Mutants of a minibinder against a YbjN domain-containing protein

The target is a YbjN domain-containing protein from Eubacteriales, possibly one domain of it: MDKDSLMYGMDVLDEINGALEPIGLTVRKLDAEETQGLPVGLIVPTGENPSFSVTCHVLPTHKDQVSTTFVQLFLPLTEPCPEKLEEMERFAKECNSRFLLGTLFVHQDCLSMKYVTALEPTIALEGAHFQAAVFAFLQQAEEIGKKAQALCRGEITLEQALGESAQ

The starting binder is: MEFLKEILEILKEVKEESKSEFTKDFLQNMIKPAEKKIEEGGDDDEEDENNIVLEAVDEDGNILAAISVQEDEDGDASDYFSFSIVKN

Modelled complex:
């Protein structure tokens, strides 16, 4: 990592933050040393107040080459469910064949969802289009997350989880 | 250790030069764990792999922000930056 790569990565994250702030999504600040606690409320990876990671992949700056930047939205949908891994993998496989946006996968024993898009380095992030993708991602995550959590907890079967979303 | 110290200096330089409060806050959260790692390590045995991960975590261990610096032998490097967003 050099200074130019870091500056570029920070500029992309700053643009993402600027696009999300007007729609009520805020970056959590850390201020733990002053308060001995979290500077933000607890992040609950499941439940009513889901959080998600925005990941920017920045390739090394090549002075005479164009690098591709990837932006990833990532959201765990369930708590760790090691006893339900097979069911979660099958649920993800079936949902992935049906989705218009995003991908389900098992990560660290949690069913998780991600969405990845590419940006050309010379094109600024178009805020309205990115906001629409985030809204679609979060809406789908909420709908699927309820079923994923119920499956993880044994409250419904795999067939029940898939039957309502198939139609 | 020398690689981590080089990264730390870059973090500080960009933080100093930036006019963005978002960028300054993000980089401060990366500088703190990097300085702590240098202070605790003394002799760095993890940093020789050209692979550094700096993470800001909450009290439950959730990653709130991160920087990953990775280089391979072919000169290809992937720098990766992330932050957590919460619904208000």
């Amino acid at each position: 990592m050099d200074k130019d790569s870091l500056m570029y990565g920070m500029d992309v994250l700053d643009e993402i933050n600027g696009a999300l702030e007007p729609i009520g999504l805020t970056v959590r600040k850390l201020d733990a040393e002053e308060t001995q606690g979290l500077p933000v409320g607890l992040i609950v990876p499941t439940g009513e107040n889901p959080s998600f990671s925005v990941t920017c992949h920045v390739l090394p700056t090549h002075k005479d080459q164009v690098s591709t930047t990837f932006v990833q939205l990532f959201l765990p949908l369930t708590e760790p469910c090691p006893e339900k891994l097979e069911e979660m993998e099958r649920f993800a496989k079936e949902c992935n064949s049906r989705f218009l946006l995003g991908t389900l996968f098992v990560h660290q024993d949690c069913l998780s969802m991600k969405y990845v898009t590419a940006l050309e380095p010379t094109i600024a992030l178009e805020g309205a289009h990115f906001q629409a993708a985030v809204f679609a991602f979060l809406q789908q995550a909420e709908e699927i997350g309820k079923k994923a959590q119920a499956l993880c907890r044994g409250e419904i079967t795999l067939e029940q989880a898939l039957g309502e979303s198939a139609q | 250790m020398e690689f981590l110290k080089e990264i730390l200096e870059i973090l500080k330089e960009v933080k100093e030069e930036s006019k963005s409060e978002f960028t300054k806050d993000f980089l401060q959260n990366m500088i703190k764990p990097a300085e702590k790692k240098i202070e605790e390590g003394g002799d760095d045995d993890e940093e020789d792999e050209n692979n550094i991960v700096l993470e800001a975590v909450d009290e439950d261990g959730n990653i709130l922000a991160a920087i990953s610096v990775q280089e391979d032998e072919d000169g290809d490097a992937s720098d990766y930056f992330s932050f957590s967003i919460v619904k208000n």

Every structure and every effect on binding described here is a computer prediction, not a measurement.

The first mutant makes two swaps in the binder, E13K and L27V. E13, in helix 1, forms a salt bridge with target K3, and L27, in helix 2, rests against target L6 and M10. Predicted affinity falls sharply, and the model cannot place the binder reliably. Charge repulsion and a shortened hydrophobic side chain are both plausible causes. The starting design remains the baseline.

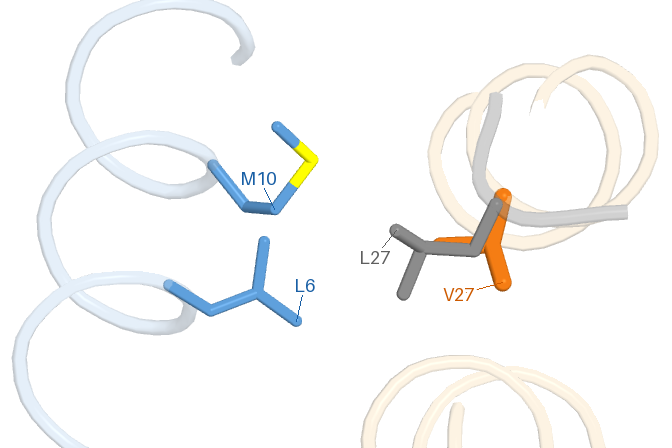
L27V beside target L6 and M10, overlaid on the earlier pose, with the old side chain gray, the new one orange and target residues blue. Dashes in these pictures mark polar contacts in a single prediction; the text follows the consensus of the predictions, so the two can differ.

Next come I7L and I85F. I7, in helix 1, touches target M1. I85, in strand 3, contacts target L20, L25, T26 and F52, and its backbone hydrogen-bonds to F52. Predicted affinity is higher, and both swaps enter the baseline. L7 still touches M1, but the binder shifts: F85 lies against target L13, I16 and V54 and pairs its backbone with V54, two residues along the target's strand. The larger ring may suit this hydrophobic patch, though neither swap is tested alone.

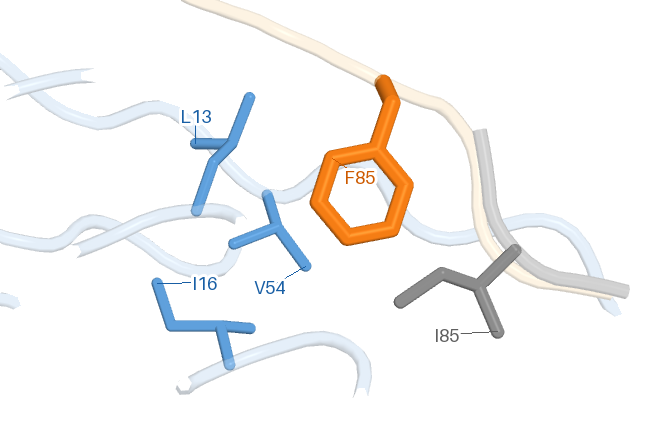
I85F with target L13, I16 and V54, the old binder overlaid on the new pose.

K87A alters strand 3, where the lysine touches target L20 and F52 and pairs its backbone with F52. The swap is computed to be favorable and is kept. A87 preserves both interactions with F52, while binder F22 and F85 gain contact with target V27. Removing a long, charged side chain from hydrophobic surroundings probably lets the strand settle.

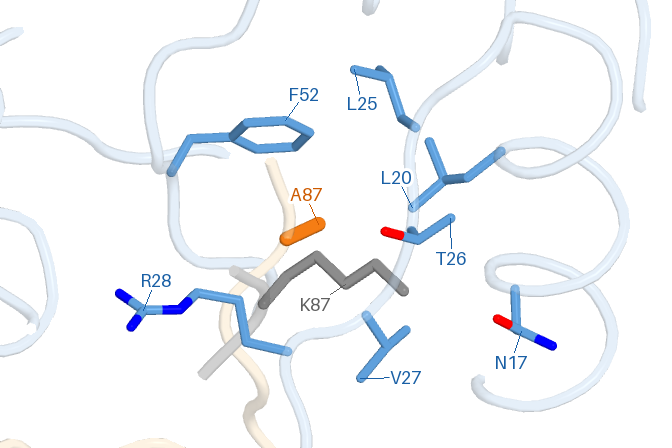
K87A among target residues including L20, V27 and F52.

I10L is paired with D79K. I10, in helix 1, contacts target M1, K3 and L6. D79, in the loop before strand 3, touches target M1 and hydrogen-bonds to the backbone of D2. By the model, this mutant is much less likely to bind, so it is dropped. L10 keeps the same partners, but K79 lacks the hydrogen bond, and binder S78 loses its bonds to target T61. This suggests that the charge reversal unsettles the loop, although I10L could contribute.

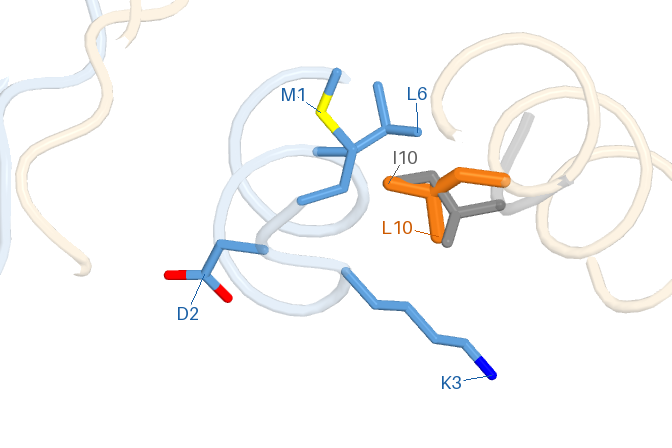
I10L with target M1, D2, K3 and L6.

F83S and A87L both change strand 3. F83 sits against target L6, G9, M10, L13 and V58, with a backbone bond to C56, while A87 meets target F52. The predicted effect is strongly negative, no dependable pose emerges, and the baseline stands. Serine probably leaves a large hydrophobic pocket empty, and leucine may also crowd position 87.

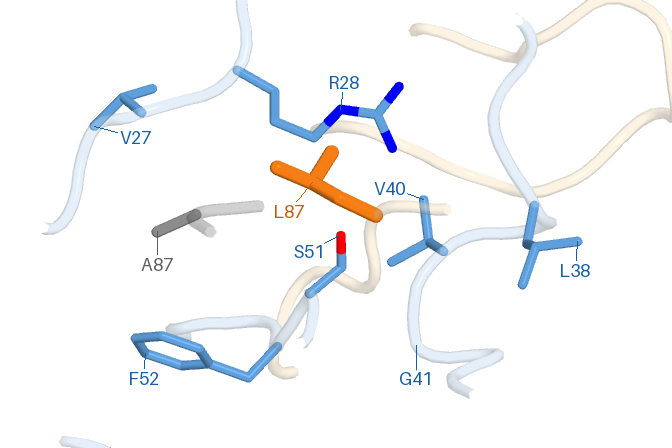
A87L near target V27, R28, V40 and F52, overlaid on the earlier pose.

The next swaps are I10E and F22I. I10 still contacts target M1, K3 and L6, and F22, in helix 2, touches target L13, D14, N17 and V27. Predicted affinity rises, and both are carried forward. E10 touches only M1, while I22 trades D14 for target K29. Binder T23 gains a hydrogen bond to target D14, and binder D25 gains one to the backbone of target L30. A smaller residue at 22 may let helix 2 seat better, but the credit cannot be divided between the swaps.

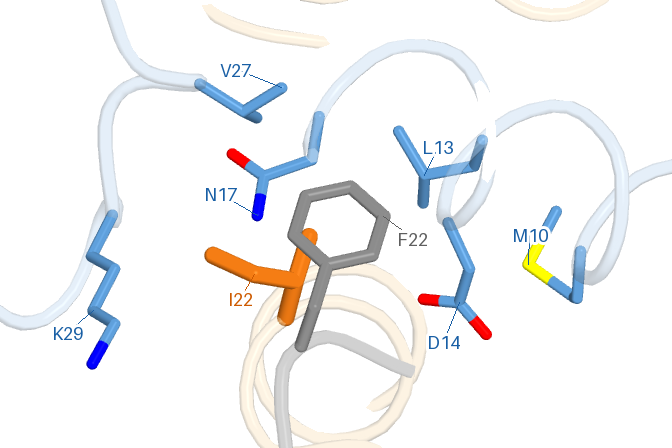
F22I with target L13, D14, N17, V27 and K29.

I63V and D79I change two loops. I63 has no lasting contact with the target, and D79 now hydrogen-bonds to the backbone of target M1. Predicted affinity is far lower, and neither is kept. V63 also makes no steady contact, I79 touches target S5, and binder S78 loses its bonds to target T61. An isoleucine side chain cannot accept a hydrogen bond, which makes position 79 the likelier cause.

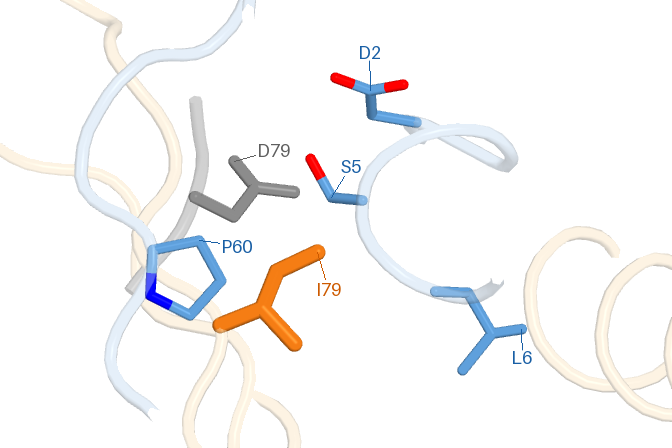
D79I near target D2, S5, L6 and P60, the old binder overlaid on the new pose.

D76E and S78L both lie in the loop before strand 3. D76 only grazes target H62, whereas S78 makes two kinds of hydrogen bond to the backbone of target T61. The pair is computed to be highly unfavorable and is discarded. The binder shifts, E76 has no steady partner, L78 meets target M1, and binder D79 loses its bond to M1. Replacing a small polar residue with leucine may rearrange the loop, though D76E could share the blame.

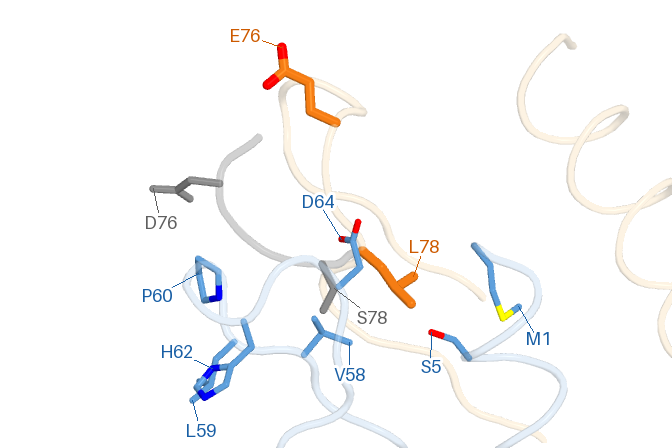
S78L and D76E near target M1, S5, P60 and H62.

Another mutant combines D76E with D79I, changing the aspartate that brushes target H62 and the one bonded to target M1. Predicted affinity falls steeply, leaving the baseline in place. In a shifted pose, E76 touches target P60, and I79 touches target S5 and pairs its backbone with V58. Binder I22 and D25 lose contact with target K29, so the disturbance appears to reach helix 2.

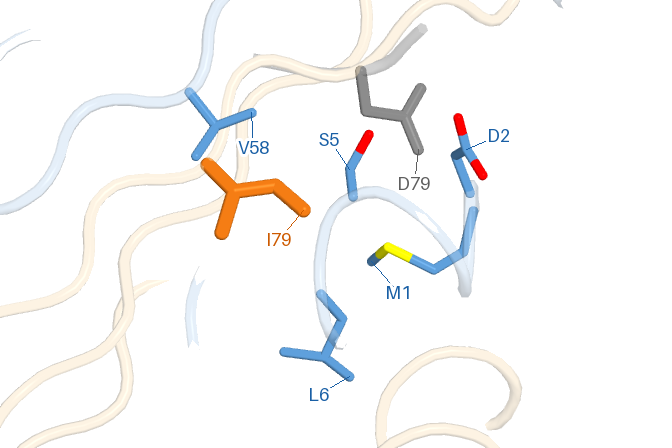
D79I with target M1, S5 and V58, the old binder overlaid on the new pose.

E17K is tried with L27V. E17, in helix 1, forms a salt bridge with target K3, and L27 now touches only target M10. The predicted effect is negative, and the pair is set aside. K17 has no steady partner, binder V14 loses contact with K3, and V27 still reaches M10. Lysine may repel K3, or valine, which favors helices less than leucine does, may support helix 2 poorly.

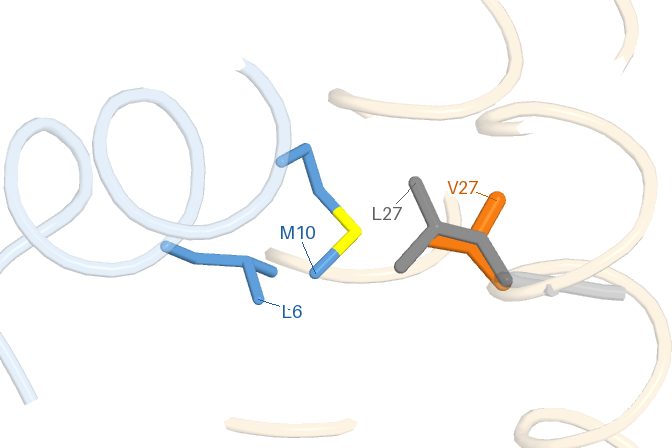
L27V with target L6 and M10.

E21D shortens a helix 2 residue that makes only glancing contact with target K29. Predicted affinity is about the same, and the baseline keeps E21. D21 is just as marginal a partner for K29, which probably explains why length matters little here.

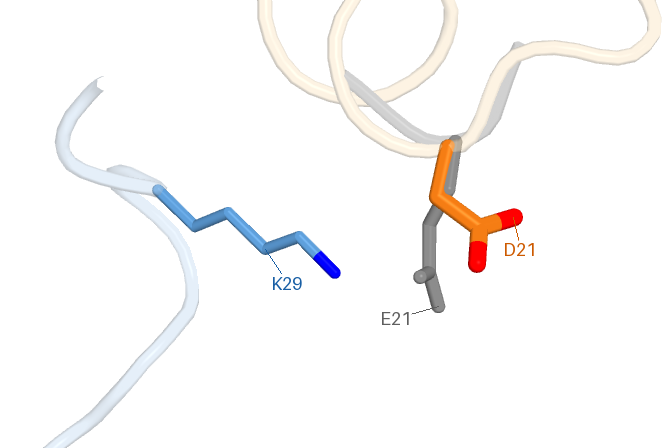
E21D beside target K29.

D79I now appears alone, replacing the aspartate bonded to the backbone of target M1. The model finds this mutant far less likely to bind, and D79 stays. The binder shifts, with I79 against target M1 and S5 and its backbone paired with V58, while binder D25 loses its bond to target L30. This swap is therefore enough to account for the losses in both double mutants that contain it. The aspartate seems to help hold the loop and strand in position.

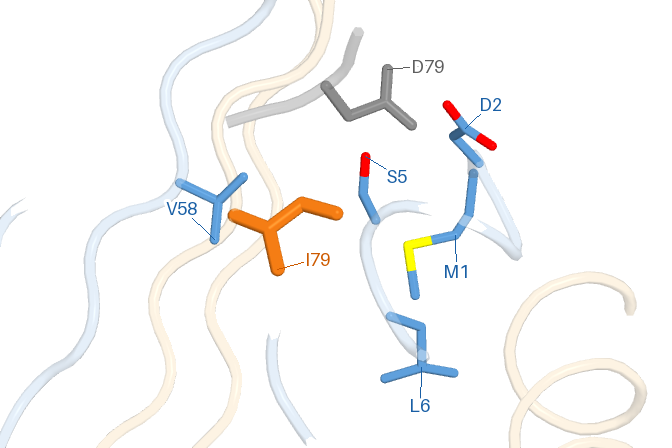
D79I alone with target M1, S5 and V58, the old binder overlaid on the new pose.

F81M changes a strand 3 residue that contacts target M1, S5, L6 and V58 and pairs its backbone with V58. The predicted effect is neutral, so F81 is retained. M81 gives up M1 and S5 but keeps L6, V58 and the backbone bond. A flexible hydrophobic side chain apparently serves as well as the ring.

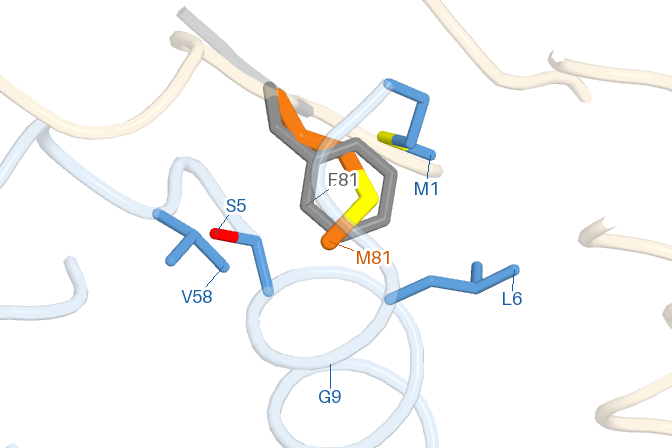
F81M with target M1, S5, L6, G9 and V58.

E21D returns with the loop swap D60A. E21 skims target K29, and D60 skims target G37. Predicted affinity holds steady, and so does the baseline. Both new residues make the same faint contacts, suggesting that these positions are peripheral.

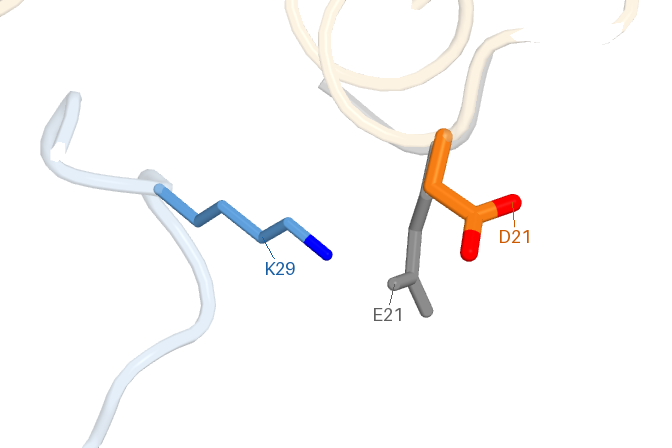
E21D, from the mutant with D60A, beside target K29.

E10W is combined with K32I. E10 touches target M1, and K32, in helix 2, forms a salt bridge with target D31. By the model, the mutant is about as likely to bind as the baseline, and it is not adopted. W10 spreads over target M1, D2 and K3, but the salt bridge disappears, as do the bonds from binder S78 and D79 to target T61 and M1. Gains may offset losses, and those loop bonds are evidently not indispensable in every setting.

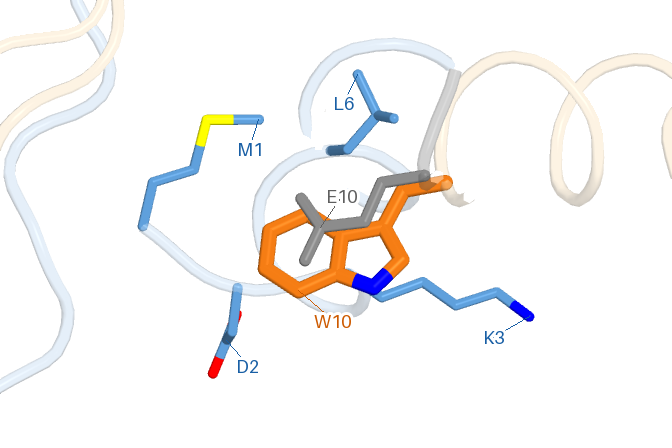
E10W with target M1, D2, K3 and L6.

L64V shortens a strand 2 residue lying against target L30. The swap is computed to be unfavorable, and L64 is kept. V64 still touches L30, so the contacts do not explain the result, though valine may fit less snugly.

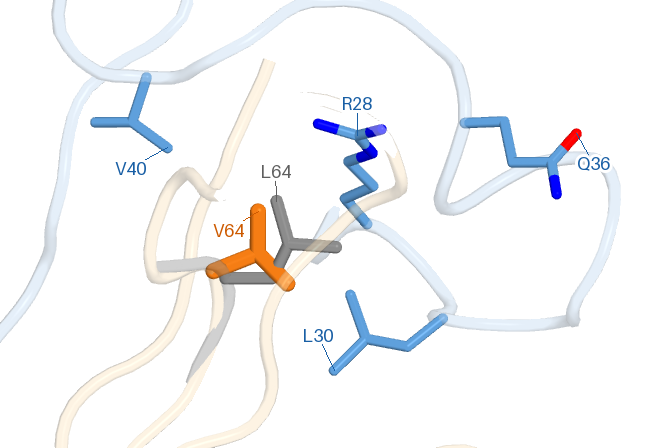
L64V near target R28, L30, Q36 and V40.

E10N and E17L change two helix 1 glutamates, the first touching target M1 and the second salt-bridged to target K3. Predicted affinity is essentially unchanged, as is the baseline. N10 hydrogen-bonds to the backbone of M1 and touches K3, while L17 has no steady partner. Either the salt bridge contributes little or N10 makes up for it.

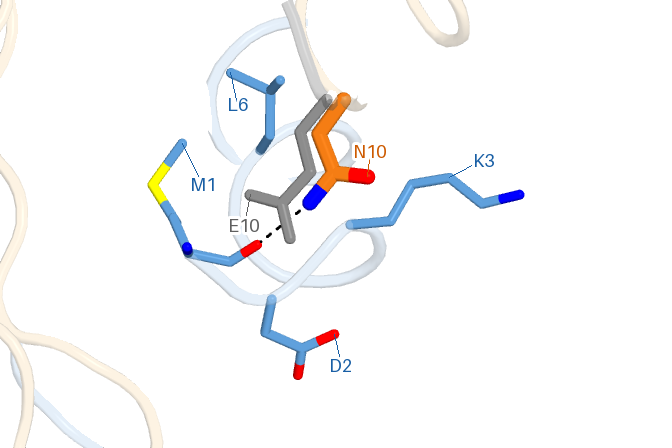
E10N with target M1, D2, K3 and L6.

The best design carries I7L, I10E, F22I, I85F and K87A. Its interface is confidently modelled, and its predicted affinity is much higher than that of the starting binder: MEFLKELLEELKEVKEESKSEITKDFLQNMIKPAEKKIEEGGDDDEEDENNIVLEAVDEDGNILAAISVQEDEDGDASDYFSFSFVAN

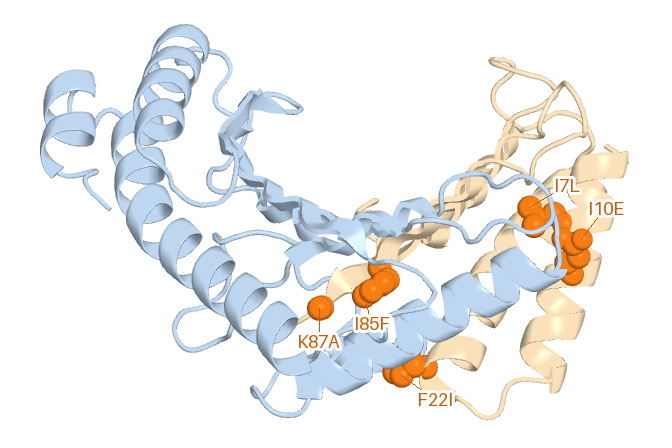
The final complex, target pale blue and binder pale orange, with side chains that differ from the start as orange spheres.

The predictions favor a binder whose strand 3 pairs with target F52, V54, C56 and V58 and sets hydrophobic side chains against the target's neighboring helix. That means phenylalanine at binder positions 83 and 85, phenylalanine or methionine at 81, and a small residue at 87. Binder I22, F26 and L27 cover target M10, L13 and V27, and leucine is preferred to valine at binder position 64, beside target L30.

The loop before strand 3 does best with S78 and D79, which hydrogen-bond to the backbone of target T61 and M1. Binder positions 10, 21 and 60 appear tolerant. Isoleucine at 79 is disfavored on its own. On the weaker evidence of paired swaps, the predictions also argue against lysine at 79, leucine at 78, serine at 83, valine at 27, and lysine at 13 or 17, facing target K3.